Designing a nanobody against a bacterial MoaD/ThiS family protein

The most distinctive residue at this site is an isoleucine at the end of a helix, which both CDR2 and CDR3 of the starting nanobody reach. It belongs to the target, a bacterial MoaD/ThiS family protein. All structures here are predicted, and the binding outcomes are computed from them rather than measured.

Target: MRVTVELTYDMSKDLGVDSLEMEGVQTVADLIDKAKAQIGPGFEHHTRLAAIAVNGVLINYQRGMKTKLADGDIVAFVKASAGG

Starting nanobody: DVQLVESGGGLVQAGGSLRLSCAASGFTFRDYNMYWGRQAPGKGREWVSGISADSGLFAYASSVKGRFTISRDNAKNTLYLQMNNLKPEDTALYYCAKDLERTDYIPFHDDLAYWGQGTQVTVSS

In silico complex, binder last:
């Protein structure tokens, strides 16, 4: 199972890539934990500043961090002007 | 001794495809993040793609996204780069790279890594 992670402009500038591909993740929480562990503090900082959408729908309108992921899903970080 | 041996380069027409391989030895391949980089004549090294040790996270430079696919086979100690829709600007010496240390981070830059000797890719119009 493979998902695509679309990054904000600010994330892309700092990381040098505009998207990530991830496998072996079952929920948004799994995805975040793996990405933080493998990319490090620079990524973690950006995730605290962003909202998250799965296939164009914010996880707030789904199951939040427990939202399940399927093959081919697009997980997008979206620049948030208000915290969380 | 760490060895990284690239192969699969060659001359190809624009729009064509090549698959690069990197045979690794001298270290526990499955424990290390691996990378492809390239260097065109007169230019610095450019990071192309990276993949985590467990293949669970990977990424591409924007110039190759959608055209190149990185993969690895830890049972064969081999790293791959599938290159499709090749363009003349993809002409470069392509090398695989290993992190110097087992780390928690995937560097999106080519510092702090062991380099193979490379395989030449030349794309003609």
């Amino acid at each position: 199972m493979r998902v695509t992670v679309e990054l904000t402009y600010d994330m892309s500038k700092d990381l040098g890539v505009d998207s990530l591909e991830m496998e072996g993740v079952q929920t948004v929480a799994d995805l975040i934990d793996k990405a933080k562990a493998q990319i490090g503090p620079g990524f973690e900082h950006h995730t605290r500043l962003a909202a998250i959408a799965v296939n164009g729908v914010l996880i707030n309108y789904q199951r939040g961090m427990k939202t399940k992921l399927a093959d081919g899903d697009i997980v997008a970080f979206v620049k948030a002007s208000a915290g969380g | 001794d760490v060895q990284l041996v690239e192969s699969g380069g060659g001359l190809v027409q624009a729009g064509g495809s090549l698959r690069l391989s990197c045979a690794a030895s001298g270290f526990t391949f499955r424990d290390y993040n691996m990378y492809w980089g390239r260097q065109a004549p007169g230019k610095g090294r450019e990071w192309v793609s990276g993949i985590s040790a467990d293949s669970g996270l990977f990424a591409y430079a924007s110039s190759v996204k959608g055209r190149f696919t990185i993969s690895r086979d830890n049972a064969k100690n081999t790293l791959y780069l599938q290159m499709n829709n090749l363009k003349p600007e993809d002409t470069a010496l392509y090398y695989c790279a290993k992190d110097l240390e087992r780390t928690d981070y995937i560097p999106f830059h080519d510092d702090l890594a062991y380099w193979g000797q490379g395989t030449q890719v030349t794309v003609s119009s």

Numbering is sequential along each chain, and residues belong to the binder unless marked as the target's. Initially, CDR2 residues Gly56 and Phe58 form backbone hydrogen bonds with target Glu23 and Glu21, while Asp54 forms a salt bridge with target Lys34. Leu57 and CDR3 residue Tyr105 both meet target Ile39. Each variant is compared with the parent sequence, meaning the best design so far.

1. The edits are G56D, D104Y and Y105F. Gly56 bonds to target Glu23, Asp104 grazes the target's helix end, and Tyr105 covers target Ile39 to Pro41. Scoring suggests much better binding, and all three carry forward. Asp56 takes over the salt bridge to target Lys34, Tyr104 covers target Gln38 to Pro41, and Phe105 bonds to the backbone of target Gln38. Charge pairing and aromatic packing may both contribute.

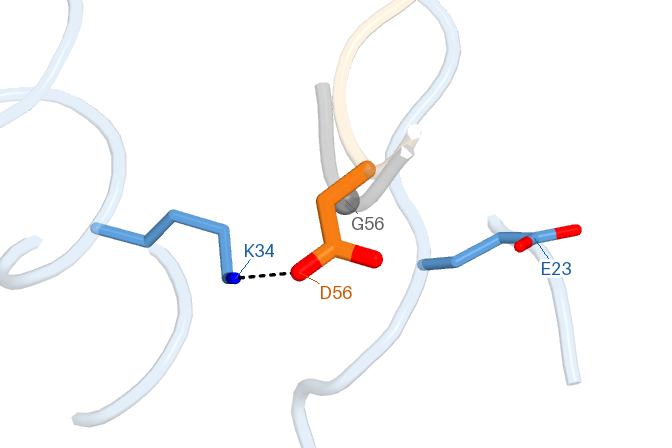
G56D beside target Glu23 and Lys34, with the old residue gray, the new one orange and the target blue. In every panel, a dashed line is a polar contact in that particular model; the text counts only contacts that most of the models share.

2. I106A shortens a CDR3 residue that brushes target Asp14, Leu15 and Ile39. Modelled with the target, this variant seems a weaker binder. Ala106 has no consistent contact, so isoleucine may supply light packing or support the loop.

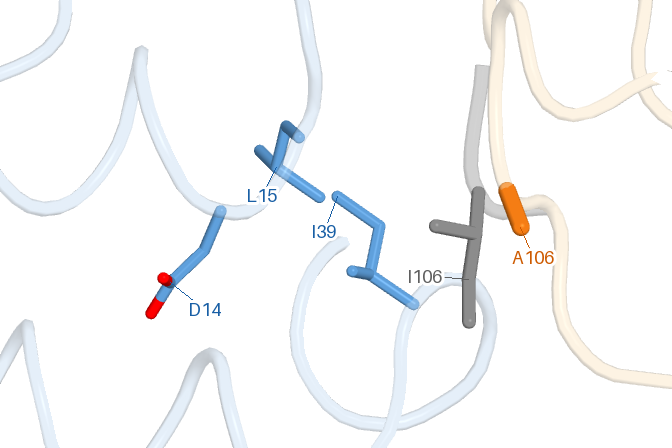
I106A with target Asp14, Leu15 and Ile39.

3. CDR2 receives S55K, D56Y and F58N. Ser55 grazes target Glu23, Asp56 pairs with target Lys34, and Phe58 lies across target Arg2, Glu21 and Glu23. The predicted outcome is a decline. The backbone bonds survive and Tyr56 rests on target Glu23 and Gly24, but this apparently cannot replace the lost salt bridge and packing at 58.

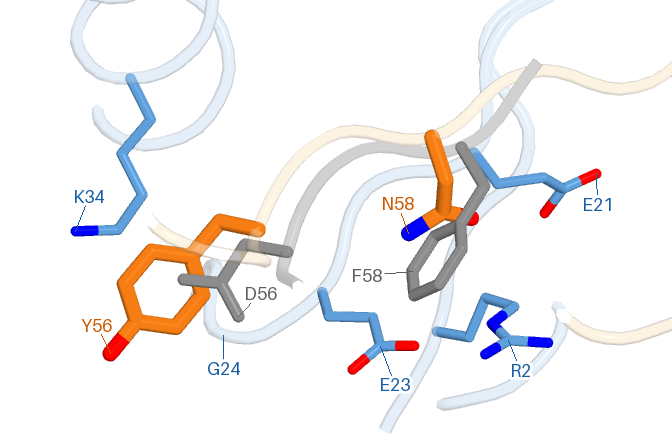
D56Y and F58N with target Arg2, Glu21, Glu23, Gly24 and Lys34.

4. This variant combines D54I, F58L, A59G and P107E. Asp54 hydrogen bonds to target Gln38, Phe58 covers the target strand, Ala59 skims target Val17 and Leu20, and Pro107 meets target Leu15 and Val17. Scoring suggests far poorer binding. No reliable complex emerges. Placing a carboxylate against hydrophobic residues is one plausible cost among the four edits.

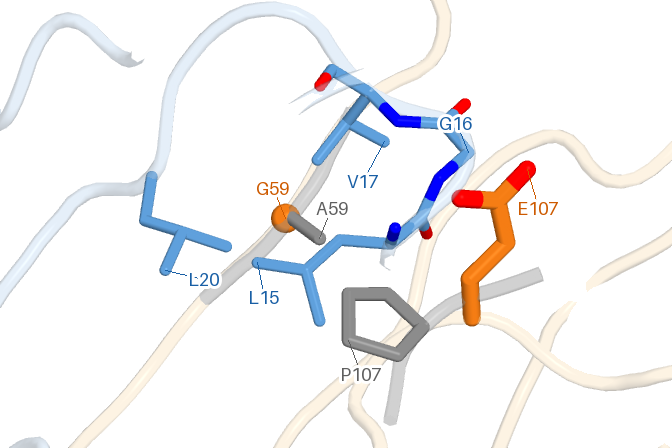
P107E and A59G laid onto the parent's pose, near target Leu15, Gly16, Val17 and Leu20.

5. Next come D56L, F58M, T103S and F105I. Asp56 pairs with target Lys34, Phe58 covers the strand, Thr103 has no steady contact, and Phe105 bonds to target Gln38. The modelled variant appears a much weaker binder. Backbone bonds at the edited positions persist, but Leu56 cannot form the salt bridge and Met58 loses packing on target Glu23. The missing charge pair is a reasonable suspect, though it is not isolated.

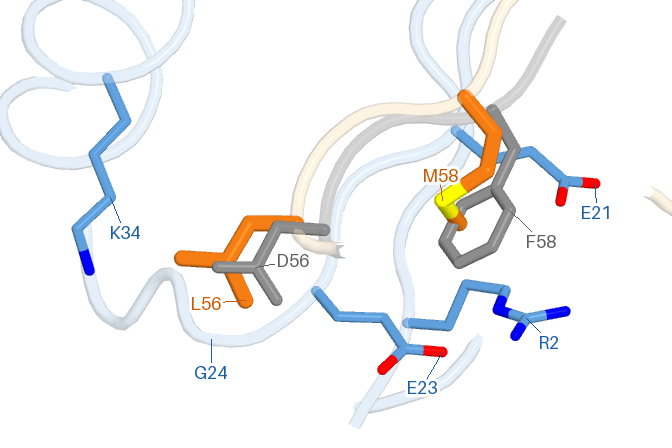
F58M and D56L with target Arg2, Glu21, Glu23 and Lys34.

6. P107F replaces the CDR3 proline resting on target Leu15 and Val17. The computed outcome is an improvement, and the edit is kept. Phe107 retains both contacts and adds target Leu20 and Ile39, although Leu57 gives up target Leu20 and Met22. The larger ring probably fills this hydrophobic patch more completely.

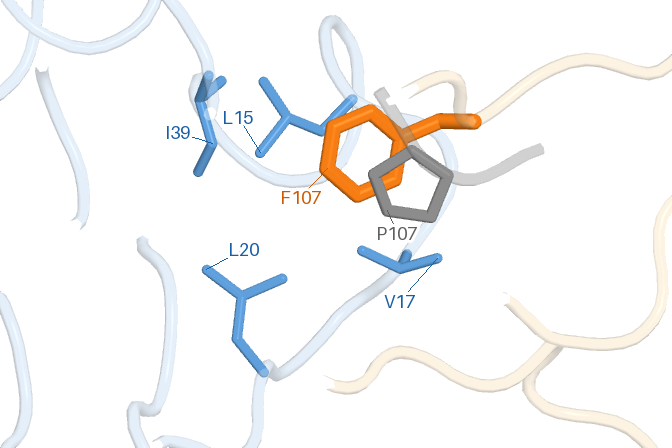
P107F among target Leu15, Val17, Leu20 and Ile39.

7. A59L enlarges a CDR2 residue that only skims target Val17 and Leu20. Scoring points to much poorer binding. Leu59 packs against both, but Phe107 loses target Leu20 and Ile39, and framework Lys65 loses its salt bridge to target Asp18. The leucine seems to compete with Phe107 for space, so its new contacts come at a cost elsewhere.

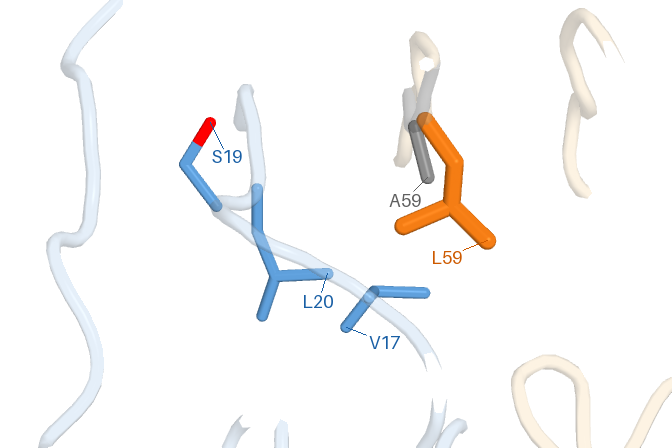
A59L beside target Val17, Ser19 and Leu20.

8. The edits are S52T, D56R, F105G and F108D. Ser52 grazes target Gln38, Phe105 bonds to that residue, Asp56 pairs with target Lys34, and Phe108 rests on target Leu15 and Gly16. This variant is predicted to bind far more weakly, with no dependable placement. Arginine could repel target Lys34 and glycine could loosen CDR3, but neither explanation is established.

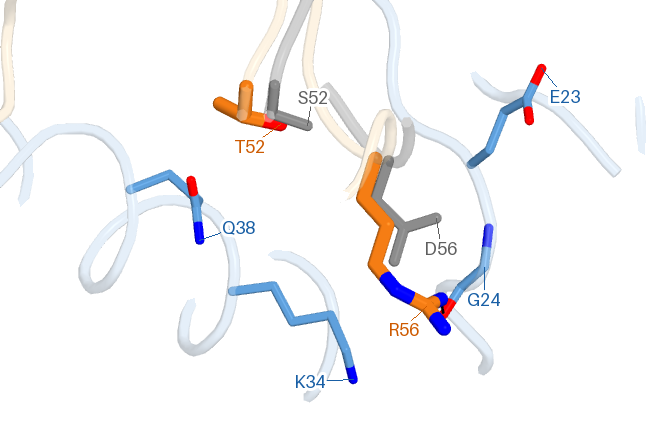
D56R and S52T with target Glu23, Gly24, Lys34 and Gln38.

9. Three rings become leucines through F58L, F105L and F107L. Phe58 covers the target strand, Phe105 bonds to target Gln38, and Phe107 occupies the hydrophobic patch. The expected outcome is a steep decline. The complex is too uncertain to read contacts from, but the result suggests that at least one position needs size or shape as well as hydrophobicity.

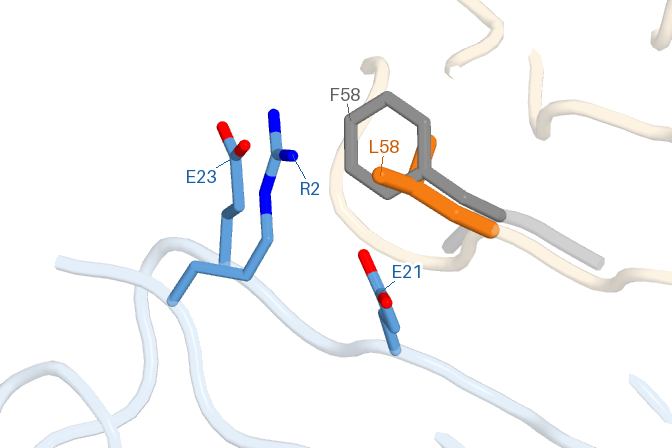
F58L with target Arg2, Glu21 and Glu23.

10. F58M alone replaces the ring lying across target Arg2, Glu21 and Glu23. Scoring suggests essentially unchanged binding, so the parent sequence stays. Met58 keeps the same packing partners and backbone bond. A long, flexible, nonpolar side chain apparently covers the carbon stems of these charged residues about as well as a ring does.

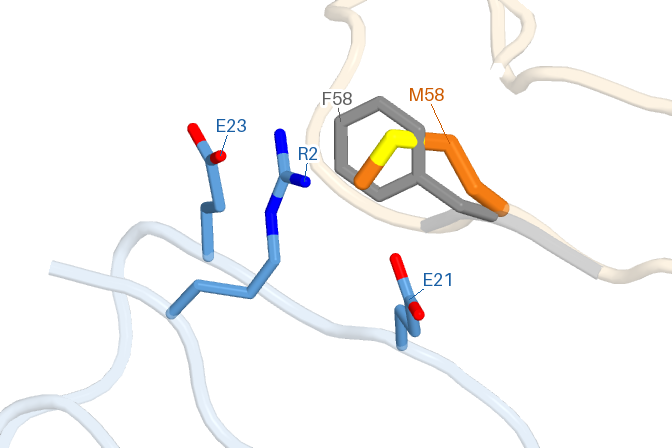
F58M against target Arg2, Glu21 and Glu23.

11. This variant carries D54G, D56P, F58P and F107S. Asp54 bonds to target Gln38, Asp56 and Phe58 pair with the target backbone, and Phe107 fills the patch. In the model it looks a far weaker binder and finds no convincing position. Proline lacks a backbone NH and may disrupt the pairing, while serine offers little hydrophobic surface.

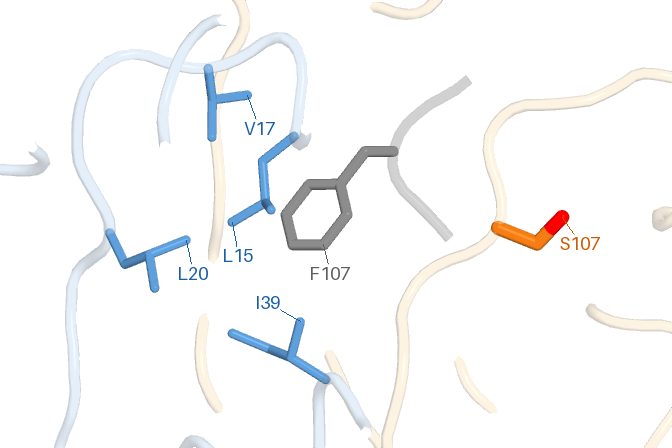
F107S laid onto the parent's pose, with target Leu15, Val17, Leu20 and Ile39.

12. L100R puts a charge at a CDR3 position with no consistent target contact. The predicted outcome is no real change, and the edit is not kept. Arg100 also makes no lasting contact, which probably explains the tolerance.

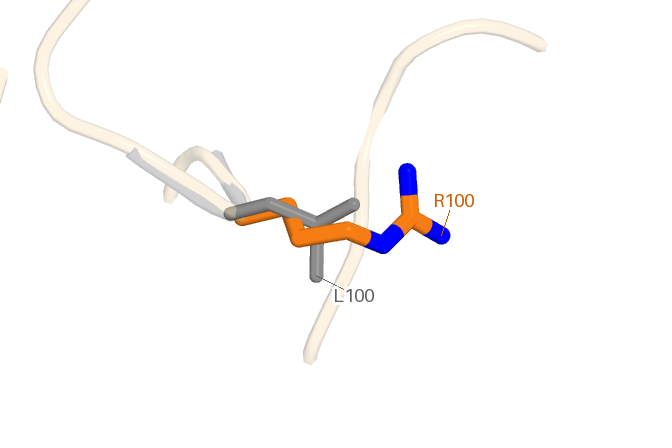
L100R, with no target residue close enough to draw.

13. S55G, F58M, H109V and A113K come together. Ser55 grazes target Glu23 and Phe58 covers the strand, while His109 and Ala113 in CDR3 have no steady partners. Scoring suggests better binding, and this becomes the parent sequence. The edited positions gain no contacts, but Leu57 now packs against target Met22 and Ala59 against target Val17. Since F58M alone is neutral, the other edits or their combination may help indirectly through loop shape.

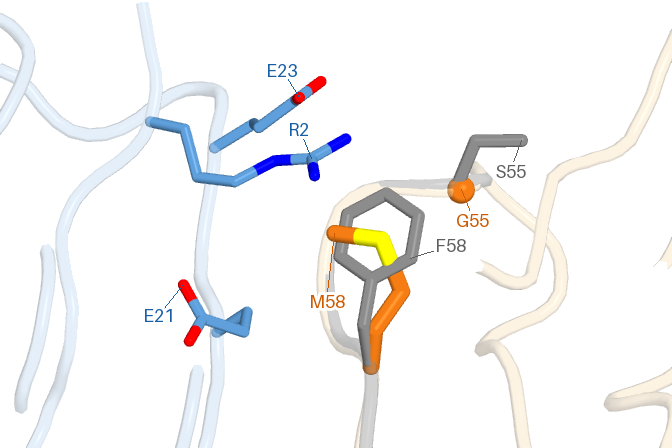
F58M and S55G with target Arg2, Glu21 and Glu23.

14. F108N removes the ring resting on target Leu15 and Gly16. The modelled variant seems no different as a binder, and Phe108 stays. Asn108 has no stable contact, Ala59 loses target Val17, and Tyr60 picks up target Glu21. The ring's packing may be minor, or offset by that new contact.

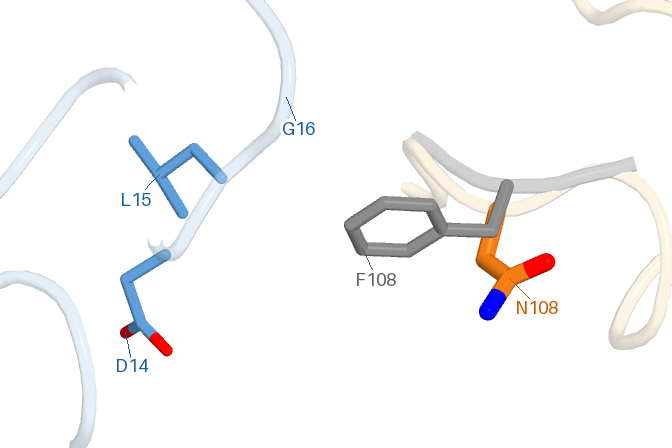
F108N near target Asp14, Leu15 and Gly16.

15. The binder receives S52I, D54S, D56H and Y104N. Ser52 and Asp54 lightly touch the target helix, Asp56 pairs with target Lys34, and Tyr104 covers the helix end. The computed outcome is a large decline. Ile52 gains packing on target Gln38, but His56 lacks the salt bridge and Asn104 retains only target Ile39. Those losses plausibly outweigh the gain.

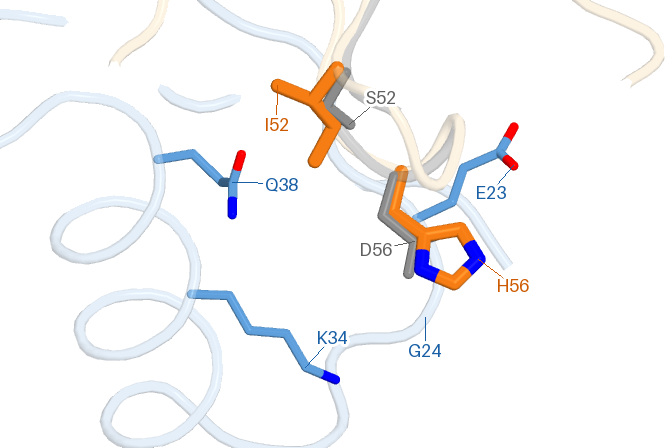
D56H and S52I with target Glu23, Gly24, Lys34 and Gln38.

16. The edits are D54S, M58K and F105Y. Asp54 grazes target Lys34 and Gln38, Met58 covers the strand, and Phe105 bonds to target Gln38. Scoring suggests far poorer binding. Lys58 gains a salt bridge to target Glu23 but loses methionine's packing, and Tyr105 loses the backbone bond. The new charge pair apparently cannot compensate.

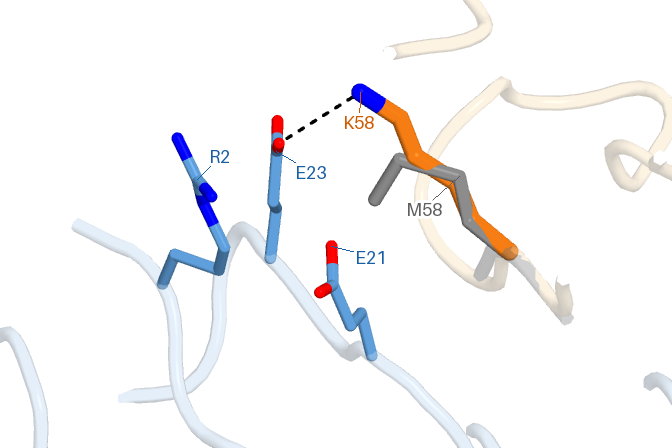
M58K with target Arg2, Glu21 and Glu23.

17. This variant combines S52D, G55N, L57G and Y104L. Ser52 and Gly55 make only glancing contacts, Leu57 sits against target Met22, Gln38 and Ile39, and Tyr104 covers the helix end. Modelling indicates a much weaker binder with no trustworthy complex. Removing side-chain bulk at both 57 and 104 is a likely contributor.

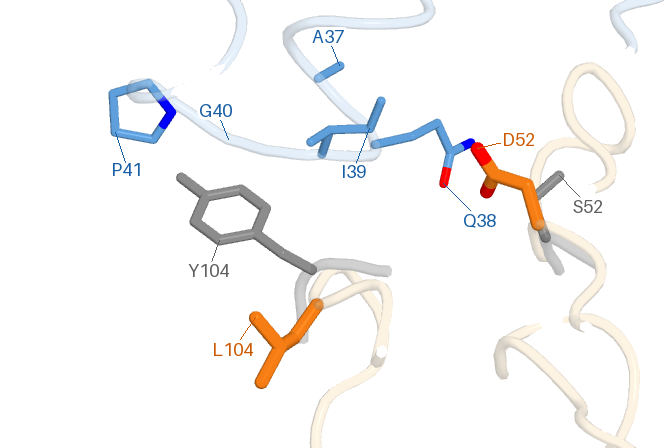
Y104L and S52D laid onto the parent's pose, beside target Ala37 to Pro41.

18. D56F, L57Y, Y104P and F105Y alter both loops. Asp56 pairs with target Lys34, while Leu57, Tyr104 and Phe105 gather around target Gln38. The predicted outcome is a sharp decline, without a reliable binding geometry. A lost salt bridge, crowding at 57 or a distorted CDR3 could each be responsible.

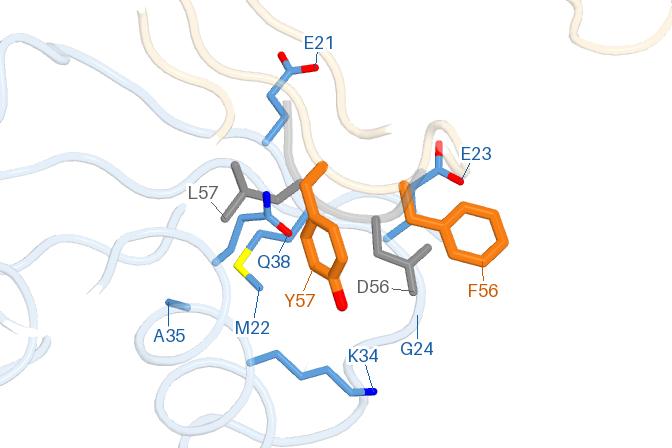
D56F and L57Y with target Met22, Glu23, Lys34, Ala35 and Gln38.

19. D56E lengthens the acid that pairs with target Lys34 and sits near the like-charged target Glu23. Scoring suggests about the same binding, so Asp56 stays. Glu56 keeps the salt bridge and backbone bond while avoiding the close approach of like charges. Having an acid here seems to matter more than its length.

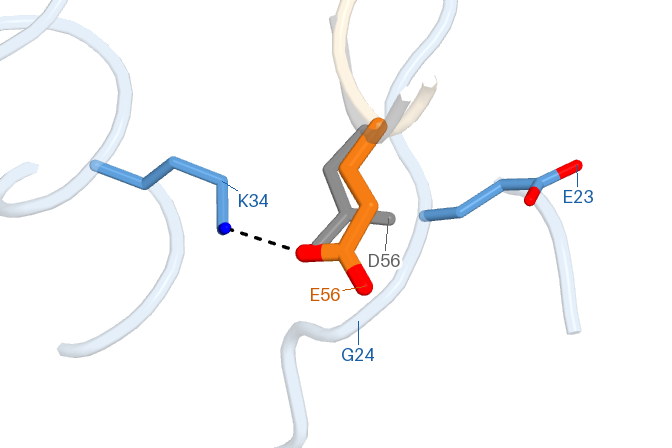
D56E beside target Glu23, Gly24 and Lys34.

The best design is variant 13, predicted to bind far better than the start, with a confidently modelled interface. It carries S55G, G56D, F58M, D104Y, Y105F, P107F, H109V and A113K.

Final nanobody: DVQLVESGGGLVQAGGSLRLSCAASGFTFRDYNMYWGRQAPGKGREWVSGISADGDLMAYASSVKGRFTISRDNAKNTLYLQMNNLKPEDTALYYCAKDLERTYFIFFVDDLKYWGQGTQVTVSS

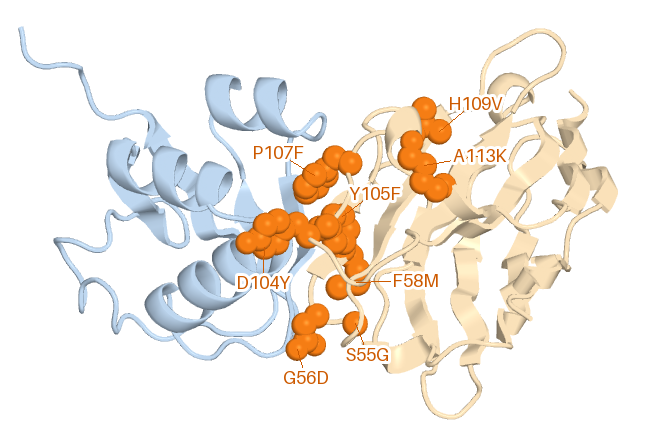
The final complex, with the target pale blue, the binder pale orange and side chains that differ from the start as orange spheres.

The predictions favor a CDR2 that pairs with the backbone of target Glu21 and Glu23. Along it, they prefer Asp or Glu at 56 for target Lys34, and Phe or Met at 58 for broad packing. Leu57 bridges target Met22 and Ile39, and position 59 does better as alanine than as leucine. Framework Trp47 and Lys65, never edited here, add contacts with target Val17 to Ser19.

In CDR3, the clearest preference is Phe107 against target Leu15, Val17, Leu20 and Ile39, with isoleucine retained at 106. Tyr104 over the helix end and Phe105 bonding to target Gln38 also look favorable, although they, like Leu57, are only tested in combinations. Positions 100 and 108 each tolerate a polar replacement.

The models argue against bulk at 59, and against combinations that remove the acid at 56, put polar residues at 58 or 107, or introduce prolines into the paired backbone.